Researcher: The target is a RICIN domain-containing protein from Lentzea, possibly just one domain of it. The binder is an 87-residue minibinder.

Target: MEIDLGFRLVNWNSTKCALARGGADNTPIVQYTCLAYQDQRWNLAAKGGGKFQIYNMNSGKCLLVRGSANEAPVVQFTCLDYADQYWEIIPYTPAVYFWLRNVNSGKCLLVRGNNDNAQLVQTECAGYPDQAWAQLAPS

Starting binder: KKFFFSLYYYYVAAMTEEQKKEAREFIKKEKKEWEKAGLTEEDRELAKKELEIFKEAYGDELPKFSDEDDELLVDLMIYSFYLALKQ

In silico complex, binder last:
């Protein structure tokens, strides 16, 4: 029996990884130095049509963004069948990087700057490196 | 437990043929750096085995890929491990 350790999400601009500290609903998703910690490991739940939820392996909770505003915070919340928890991948860049677009808002996941604990937010999908992510092996 | 654990399956499924061509060219250049970093043919064979296991488990729910697209997917998964080695 193999244990699925998931993946980490690394931001192209910052080279830091997305995480959620703790298990509470509405915990903000932040970036931090990429480490082999359970709260930096994510996995996917298929929803059909190329859409999926992204859930944290420590908390079991899903990434979401409420509403359509630019800069709306990305948080974790109990996984439910709502479009604001659905994401799709958009191929981008000559590297192996991609955008992650929220199905409800049509906006892309990003984190601004290089600081640990900077919050992930959404904004209009454009060709900027801080909107580009890659899958990183869980360790 | 959910069926997908790798973003790169969705990535290849979402690519145009032009995007796939560009990705293959990028990968061709990167293979030398992977090999210098210690990623071997044995690692590639393991990734191929993992892909076949994944397909057997979830095949009805996955788009069918050509052999060429499967090779791209394996290479992208290897690249993910290469990125981890660089961290």
């Amino acid at each position: 029996m193999e244990i699925d350790l998931g993946f980490r999400l690394v931001n192209w601009n910052s080279t830091k990884c997305a995480l959620a500290r703790g298990g509470a609903d509405n915990t903000p998703i932040v970036q931090y130095t990429c480490l082999a910690y359970q709260d930096q490991r994510w996995n996917l739940a298929a929803k059909g049509g190329g859409k999926f939820q992204i859930y944290n392996m420590n908390s079991g909770k899903c990434l979401l963004v409420r509403g359509s505003a630019n800069e709306a915070p990305v948080v974790q919340f109990t996984c439910l069948d709502y479009a604001d928890q659905y994401w799709e991948i958009i191929p981008y860049t000559p590297a192996v990087y991609f955008w992650l677009r929220n199905v409800n808002s049509g906006k892309c996941l990003l984190v601004r700057g290089n600081n640990d604990n900077a919050q992930l937010v959404q904004t209009e999908c454009a060709g900027y490196p801080d909107q580009a992510w890659a899958q990183l092996a869980p360790s | 437990k959910k069926f997908f654990f790798s973003l790169y399956y969705y990535y290849v499924a979402a690519m145009t043929e032009e995007q796939k061509k560009e990705a293959r060219e990028f990968i061709k250049k990167e293979k030398k750096e992977w090999e210098k970093a210690g990623l071997t043919e044995e690692d590639r064979e393991l990734a191929k085995k993992e892909l076949e296991i994944f397909k057997e488990a979830y095949g009805d729910e996955l788009p069918k890929f050509s052999d060429e697209d499967d090779e791209l997917l394996v290479d992208l998964m290897i690249y993910s491990f290469y990125l981890a080695l660089k961290q």

Where does it sit?

Modeller: Its first helix lies against the target's strand residues Phe7, Leu44, Phe52, Ile89 and Phe98, beside the target loop from Pro91 to Tyr97. Its fourth helix reaches that loop and the target's Gln135 to Ala137. All structures and binding effects here are computed, not measured.

Researcher: The first round changes the binder's Phe4 to His and Ile27 to Tyr. Is that a gain, a loss or neutral?

Modeller: A predicted gain. Phe4, in a loop, only grazes the target's Asn43, whereas His4 forms a backbone hydrogen bond to its Gln135 and meets Ala137 and Pro138. In helix 2, Ile27 brushes the target's Val96, while Tyr27 hydrogen-bonds to its Pro94 backbone. Either new bond could help, though the pose also shifts. Both replacements carry forward.

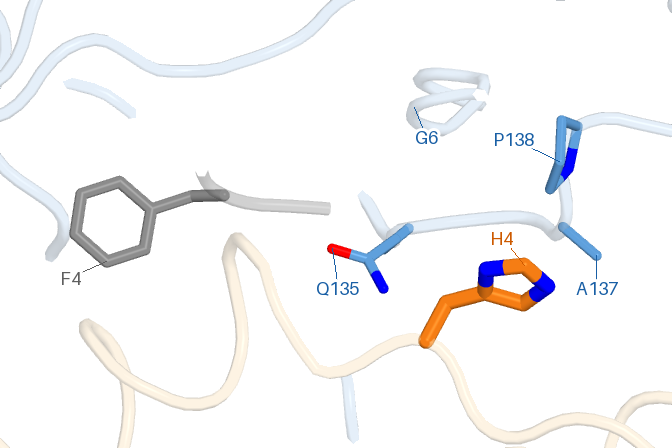
Phe4 to His near target Gln135, Ala137 and Pro138, with the old side chain gray, the new orange and target residues blue. Dashes in these pictures mark polar contacts in a single prediction; the text counts only contacts that most of the models share.

Researcher: True or false: against the best design so far, Met15 to Gly with Leu83 to Phe changes binding very little.

Modeller: False; predicted binding deteriorates sharply. Met15, in a loop, covers the target's Pro91 and Thr93, but glycine hardly reaches Pro91. In helix 4, Phe83 keeps leucine's contact with target Val96 and adds Tyr97. Lost packing and a floppier loop may outweigh that.

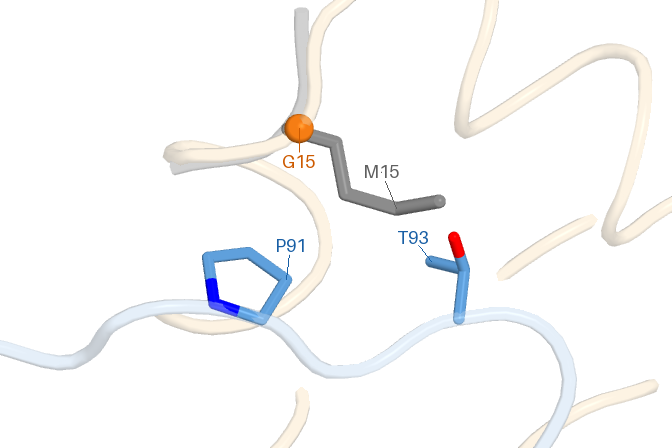
Met15 to Gly beside target Pro91 and Thr93.

Researcher: Is Ala14 to Gly with Phe26 to Met likely to gain or lose affinity?

Modeller: It is predicted to lose affinity. Glycine removes the methyl resting on the target's Pro91 and may loosen helix 1. In helix 2, Met26 meets target Ala95 where Phe26 meets Pro94. Either could be responsible.

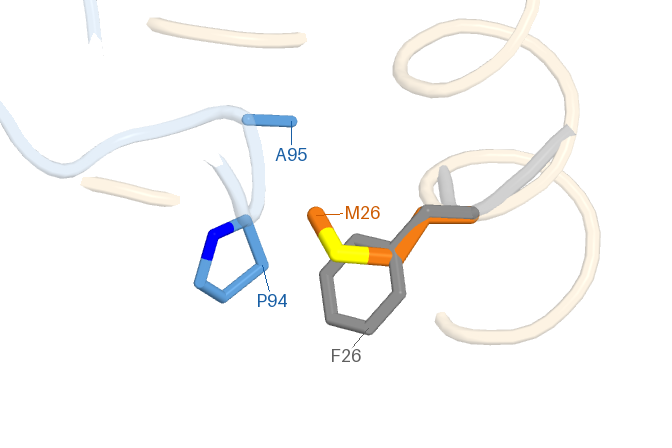
Phe26 to Met beside target Pro94 and Ala95.

Researcher: How would binding shift with Lys2 to His and Tyr8 to Glu?

Modeller: It is predicted to strengthen. Lys2 has no steady contact, and His2 just brushes the target's Ile3. In helix 1, Glu8 gives up tyrosine's contacts with target Val96 and Phe98 but still hydrogen-bonds to Gln135. The pose shifts: the binder's His4 trades its Gln135 bond for one to target Asp4, and its Tyr11 gains one to the Val96 backbone. That rearrangement may be the benefit. This becomes the best design so far.

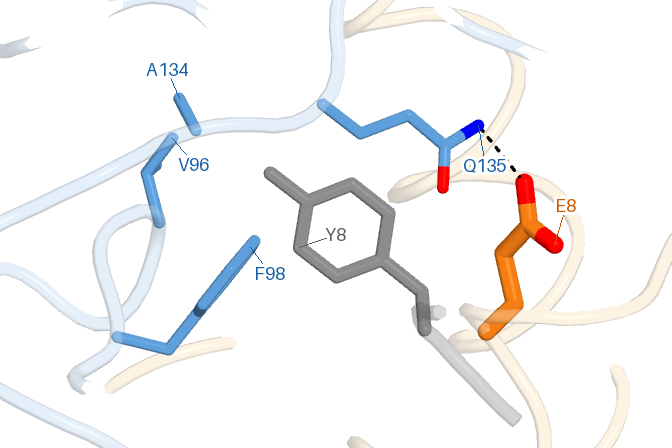
Tyr8 to Glu near target Val96, Phe98 and Gln135.

Researcher: How would you label Leu7 to Ile with Glu8 to Tyr?

Modeller: A predicted loss. Ile7 meets the same largely hydrophobic target patch as leucine, and Tyr8 regains its old contacts, but the binder's His4 leaves target Asp4. The earlier arrangement may be less favorable, or isoleucine's branching may suit the helix less.

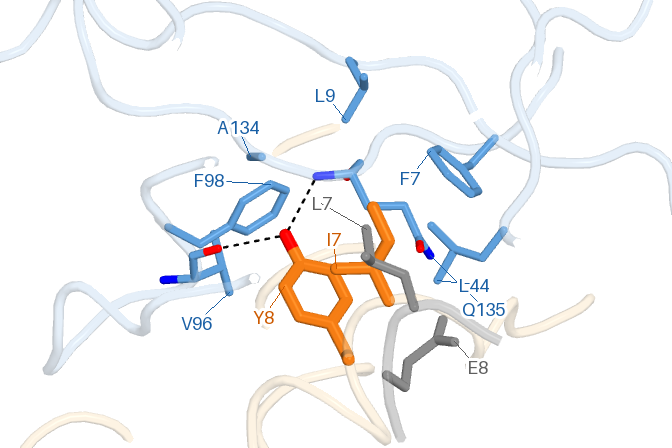
Leu7 to Ile and Glu8 to Tyr among target Phe7, Leu44, Phe98 and Gln135.

Researcher: Does Glu50 to Thr with Ser80 to Trp leave binding about the same?

Modeller: No, predicted binding falls steeply. Neither residue at 50, in helix 3, holds a target contact. Ser80, in helix 4, lies against the target's Gln135 and Leu136, with a backbone-to-backbone hydrogen bond to Ala137. Tryptophan reaches Val96 and Phe98 but loses Leu136 and that bond, suggesting its bulk disrupts a close fit.

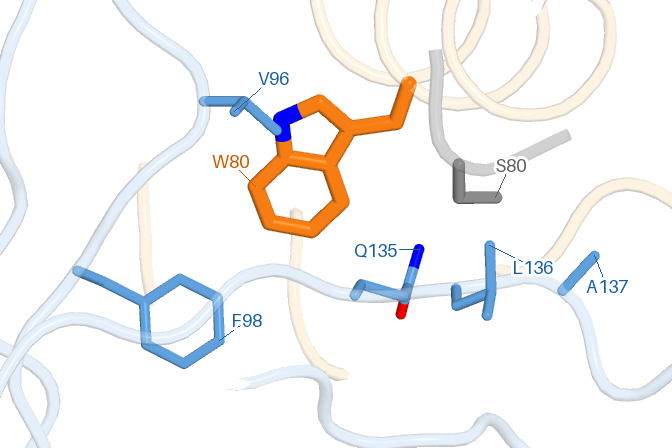
Ser80 to Trp near target Val96, Phe98 and Gln135 to Ala137.

Researcher: Would Tyr11 to Leu with Ser80 to Asn gain or lose affinity?

Modeller: It is expected to lose a great deal. Tyr11, in helix 1, combines hydrophobic packing with hydrogen bonds to the target backbone at Ala95, Val96 and Tyr97. Leucine still meets the target's Ile89, Pro91 and Phe98, but its side chain cannot hydrogen-bond. Asn80 also loses target Leu136 and Ala137, so both may contribute.

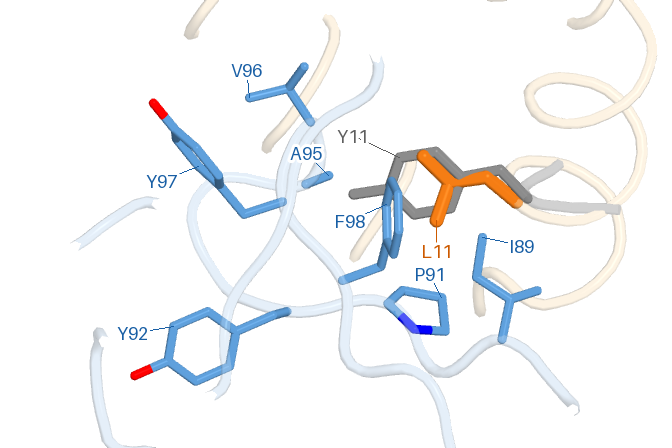
Tyr11 to Leu near target Ile89, Pro91 and Ala95 to Phe98.

Researcher: What happens with Phe3 to Arg and Tyr79 to Trp?

Modeller: Binding is predicted to weaken. Loop residue Phe3 has no steady contact, and arginine only skims the target's Asp4 and Leu44. Trp79, in helix 4, meets target Val96 as tyrosine does. The contacts don't explain the decline.

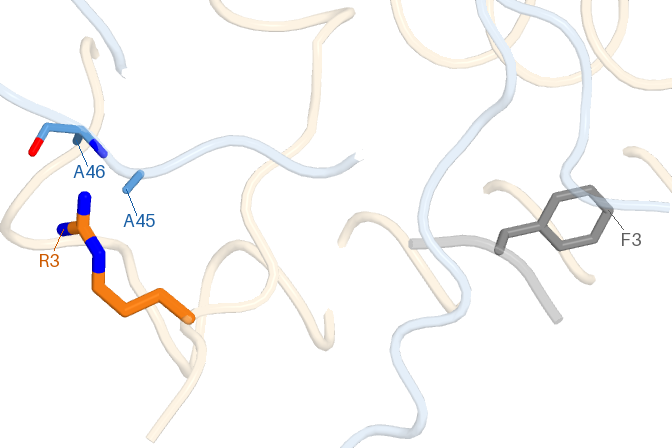
Phe3 to Arg near target Ala45 and Ala46.

Researcher: Gain, loss or neutral for Met15 to Lys with Gln19 to Asn?

Modeller: A large predicted loss. Met15 rests on the target's Pro91, which Gln19 grazes from helix 2. The variant has no reliable modelled placement, so its contacts are unknown. A charge may be a poor substitute for methionine's nonpolar cover.

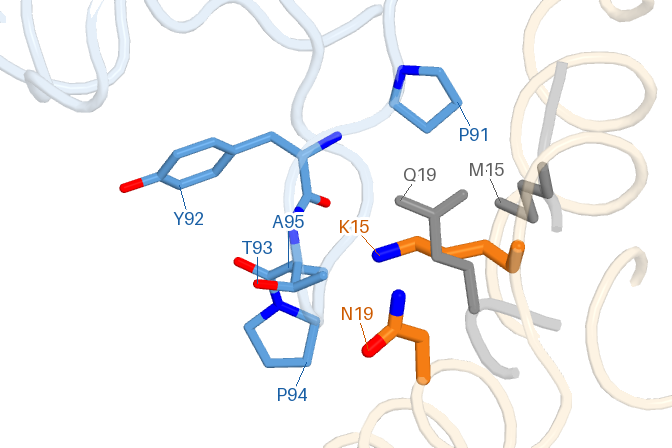
Met15 to Lys and Gln19 to Asn by the target loop from Pro91 to Ala95.

Researcher: True or false: Tyr11 to Lys with Leu76 to Met makes little difference.

Modeller: False; predicted binding is far poorer. Lysine keeps tyrosine's bonds to the target's Ala95 and Val96 backbone, but loses the Tyr97 bond and puts a charge near Ile89 and Phe98. As with leucine, the missing ring may matter. In helix 4, Met76 loses leucine's faint touch on target Ala95.

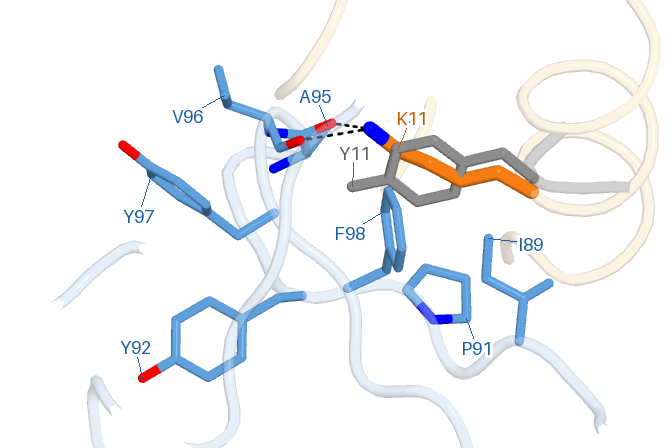
Tyr11 to Lys near target Ile89 and Ala95 to Phe98.

Researcher: Is affinity likely to rise or fall with Tyr10 to Glu and Ser80 to Tyr?

Modeller: It is predicted to fall a long way. Tyr10, in helix 1, spans the target's Leu44, Gly50 and Phe52; glutamate keeps only Phe52 and is ill suited to that nonpolar surface. Tyr80 bonds to the target's Val96 backbone but, like the other larger residues here, loses Leu136 and Ala137.

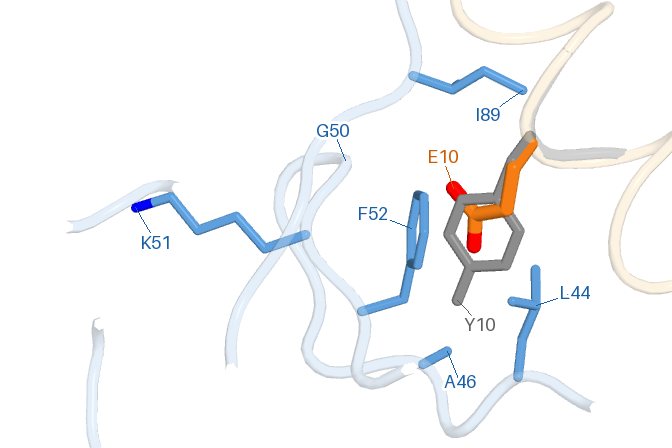
Tyr10 to Glu near target Leu44, Gly50 and Phe52.

Researcher: How would binding respond to Leu7 to Tyr with Leu76 to Ile?

Modeller: It would likely weaken greatly in the prediction. Tyr7 keeps the target's Ile89, Phe98 and Gln135 but loses its Phe7 and Leu44, perhaps because a rigid, polar-tipped ring fits this patch poorly. Ile76 loses only a marginal touch on target Ala95.

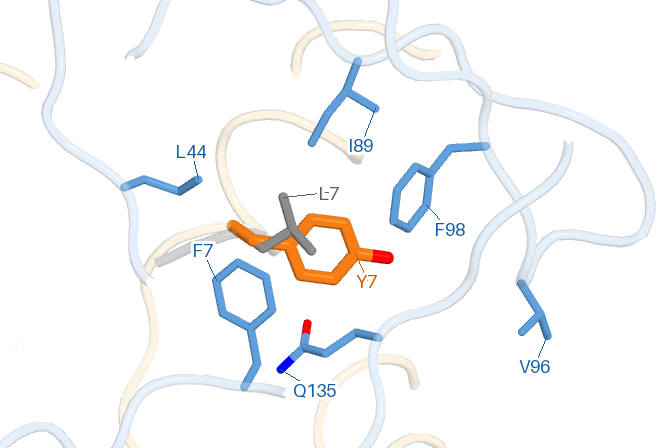
Leu7 to Tyr among target Phe7, Leu44, Ile89 and Phe98.

Researcher: What label fits Tyr10 to Phe with Ala84 to Ser?

Modeller: A large predicted loss. Phe10 keeps tyrosine's target contacts and adds Ala46. In helix 4, Ser84 trades alanine's packing against target Leu136 for a bond to the Ala137 backbone, and the binder's Ser80 loses its hold on both. That disturbance is a plausible cause, though Tyr10's hydroxyl may also matter.

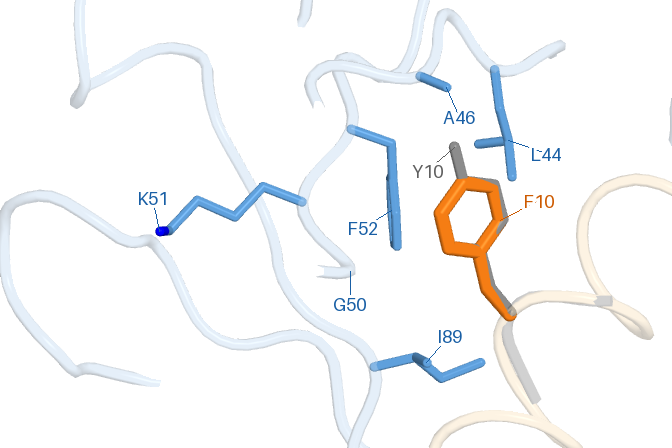
Tyr10 to Phe near target Leu44, Ala46, Gly50 and Phe52.

Researcher: Is binding nearly unchanged by Leu7 to Phe with Glu8 to Gln?

Modeller: No, it deteriorates in the prediction. The binder's new Phe7 misses target Leu44, as Tyr7 does, which again suggests leucine's shape fits better. Gln8 keeps the bond to target Gln135 but drops the charge, so it may share responsibility.

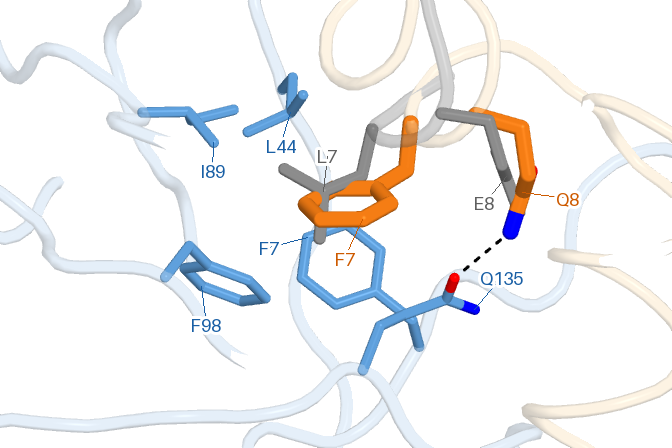
Leu7 to Phe and Glu8 to Gln near target Phe7, Leu44 and Gln135.

Researcher: Would Tyr10 to Trp with Gln19 to Glu gain or lose affinity?

Modeller: It is expected to lose affinity. Trp10 keeps tyrosine's target contacts and adds Ala46, while Glu19 skims target Pro94 as well as Pro91. No lost contact accounts for this result.

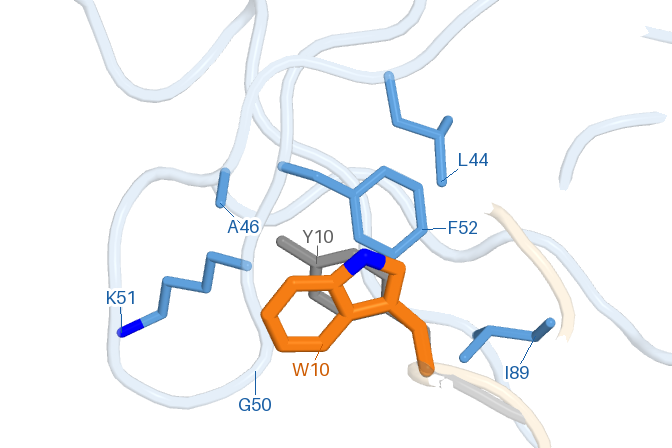
Tyr10 to Trp near target Leu44, Ala46, Gly50 and Phe52.

Researcher: How would binding shift with Glu22 to Asp and Ala84 to Ser?

Modeller: It is predicted to weaken. In helix 2, the shorter Asp22 loses a light touch on the target's Thr93. Ser84 again bonds to the target's Ala137 backbone, while it and the binder's Ser80 leave Leu136. The recurrence suggests the new bond doesn't repay that packing.

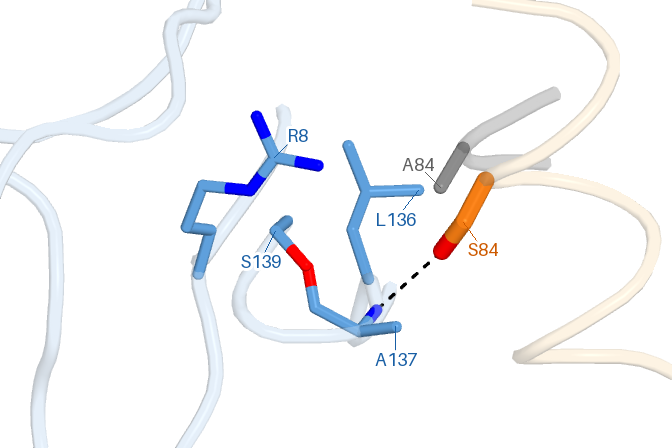
Ala84 to Ser beside target Leu136 and Ala137.

Researcher: Gain, loss or neutral for Glu8 to Gln with Glu50 to Tyr?

Modeller: A predicted loss. Gln8 retains the bond to target Gln135, and position 50 still has no steady contact, so contacts offer no explanation. Both replacements remove negative charge, which might matter.

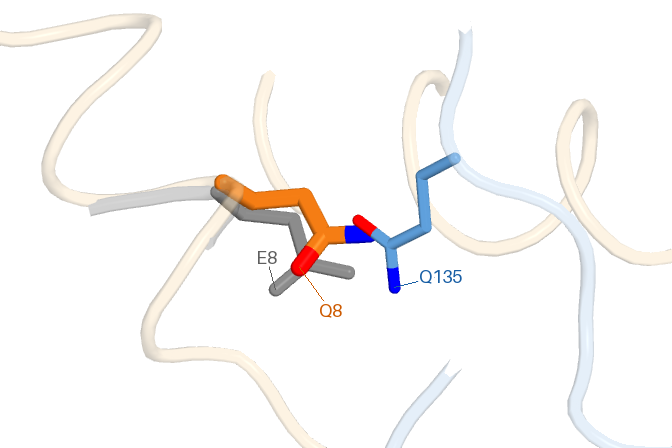
Glu8 to Gln beside target Gln135.

Researcher: True or false: Tyr79 to His with Phe81 to Ser changes binding very little.

Modeller: False; predicted binding drops sharply. His79 still meets the target's Val96, with a smaller, more polar ring. Phe81 rests against target Ala137, which serine scarcely reaches. Losing hydrophobic bulk may weaken the interface or helix 4's own support.

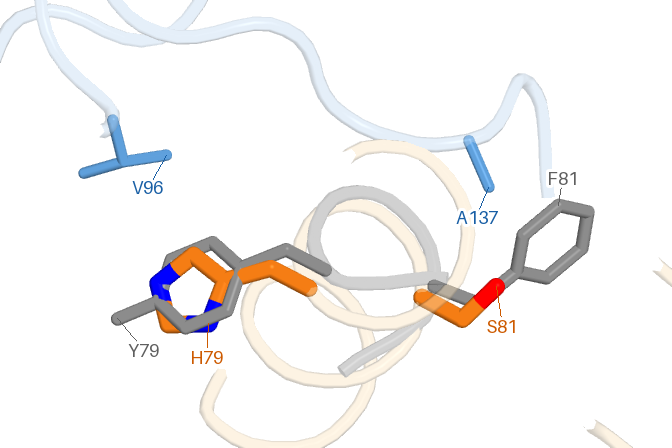
Tyr79 to His and Phe81 to Ser near target Val96 and Ala137.

Researcher: Which design is best overall?

Modeller: The one from round four, carrying Lys2 to His, Phe4 to His, Tyr8 to Glu and Ile27 to Tyr. It is predicted to bind far better than the start, with a confidently modelled interface.

Final binder: KHFHFSLEYYYVAAMTEEQKKEAREFYKKEKKEWEKAGLTEEDRELAKKELEIFKEAYGDELPKFSDEDDELLVDLMIYSFYLALKQ

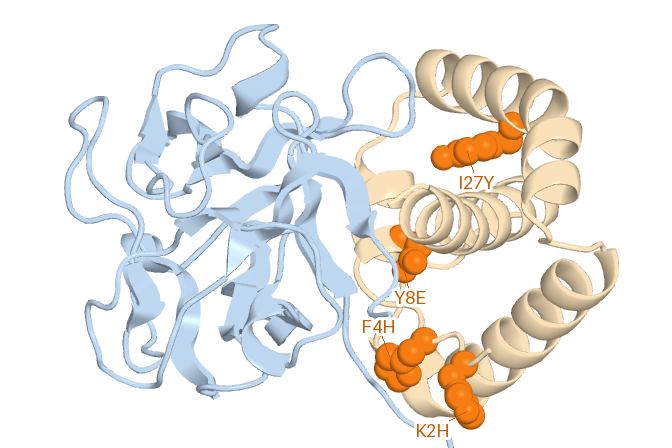
The final complex, with the target pale blue, the binder pale orange and changed side chains as orange spheres.

Researcher: What does this target want from a binder?

Modeller: Every replacement comes paired, so single-position preferences are inferences. In the binder's first helix, the predictions favor Leu7 against the target's Phe7, Leu44, Ile89 and Phe98, Tyr10 over its Leu44 and Phe52, and Tyr11 packing while bonding to its Ala95 to Tyr97 backbone. They favor the binder's nonpolar Ala14 and Met15 over target Pro91, with His4 bonding to target Glu2 and Asp4, and Glu8 to target Gln135.

Elsewhere, they favor aromatic binder residues at 26, 27 and 79 around target Val96, and small Ser80 and Ala84 against target Leu136, with Phe81 beside target Ala137. In the binder, they disfavor rings at 7, charges at 10, 11 or 15, glycine at 14 or 15, larger side chains at 80 and serine at 81 or 84.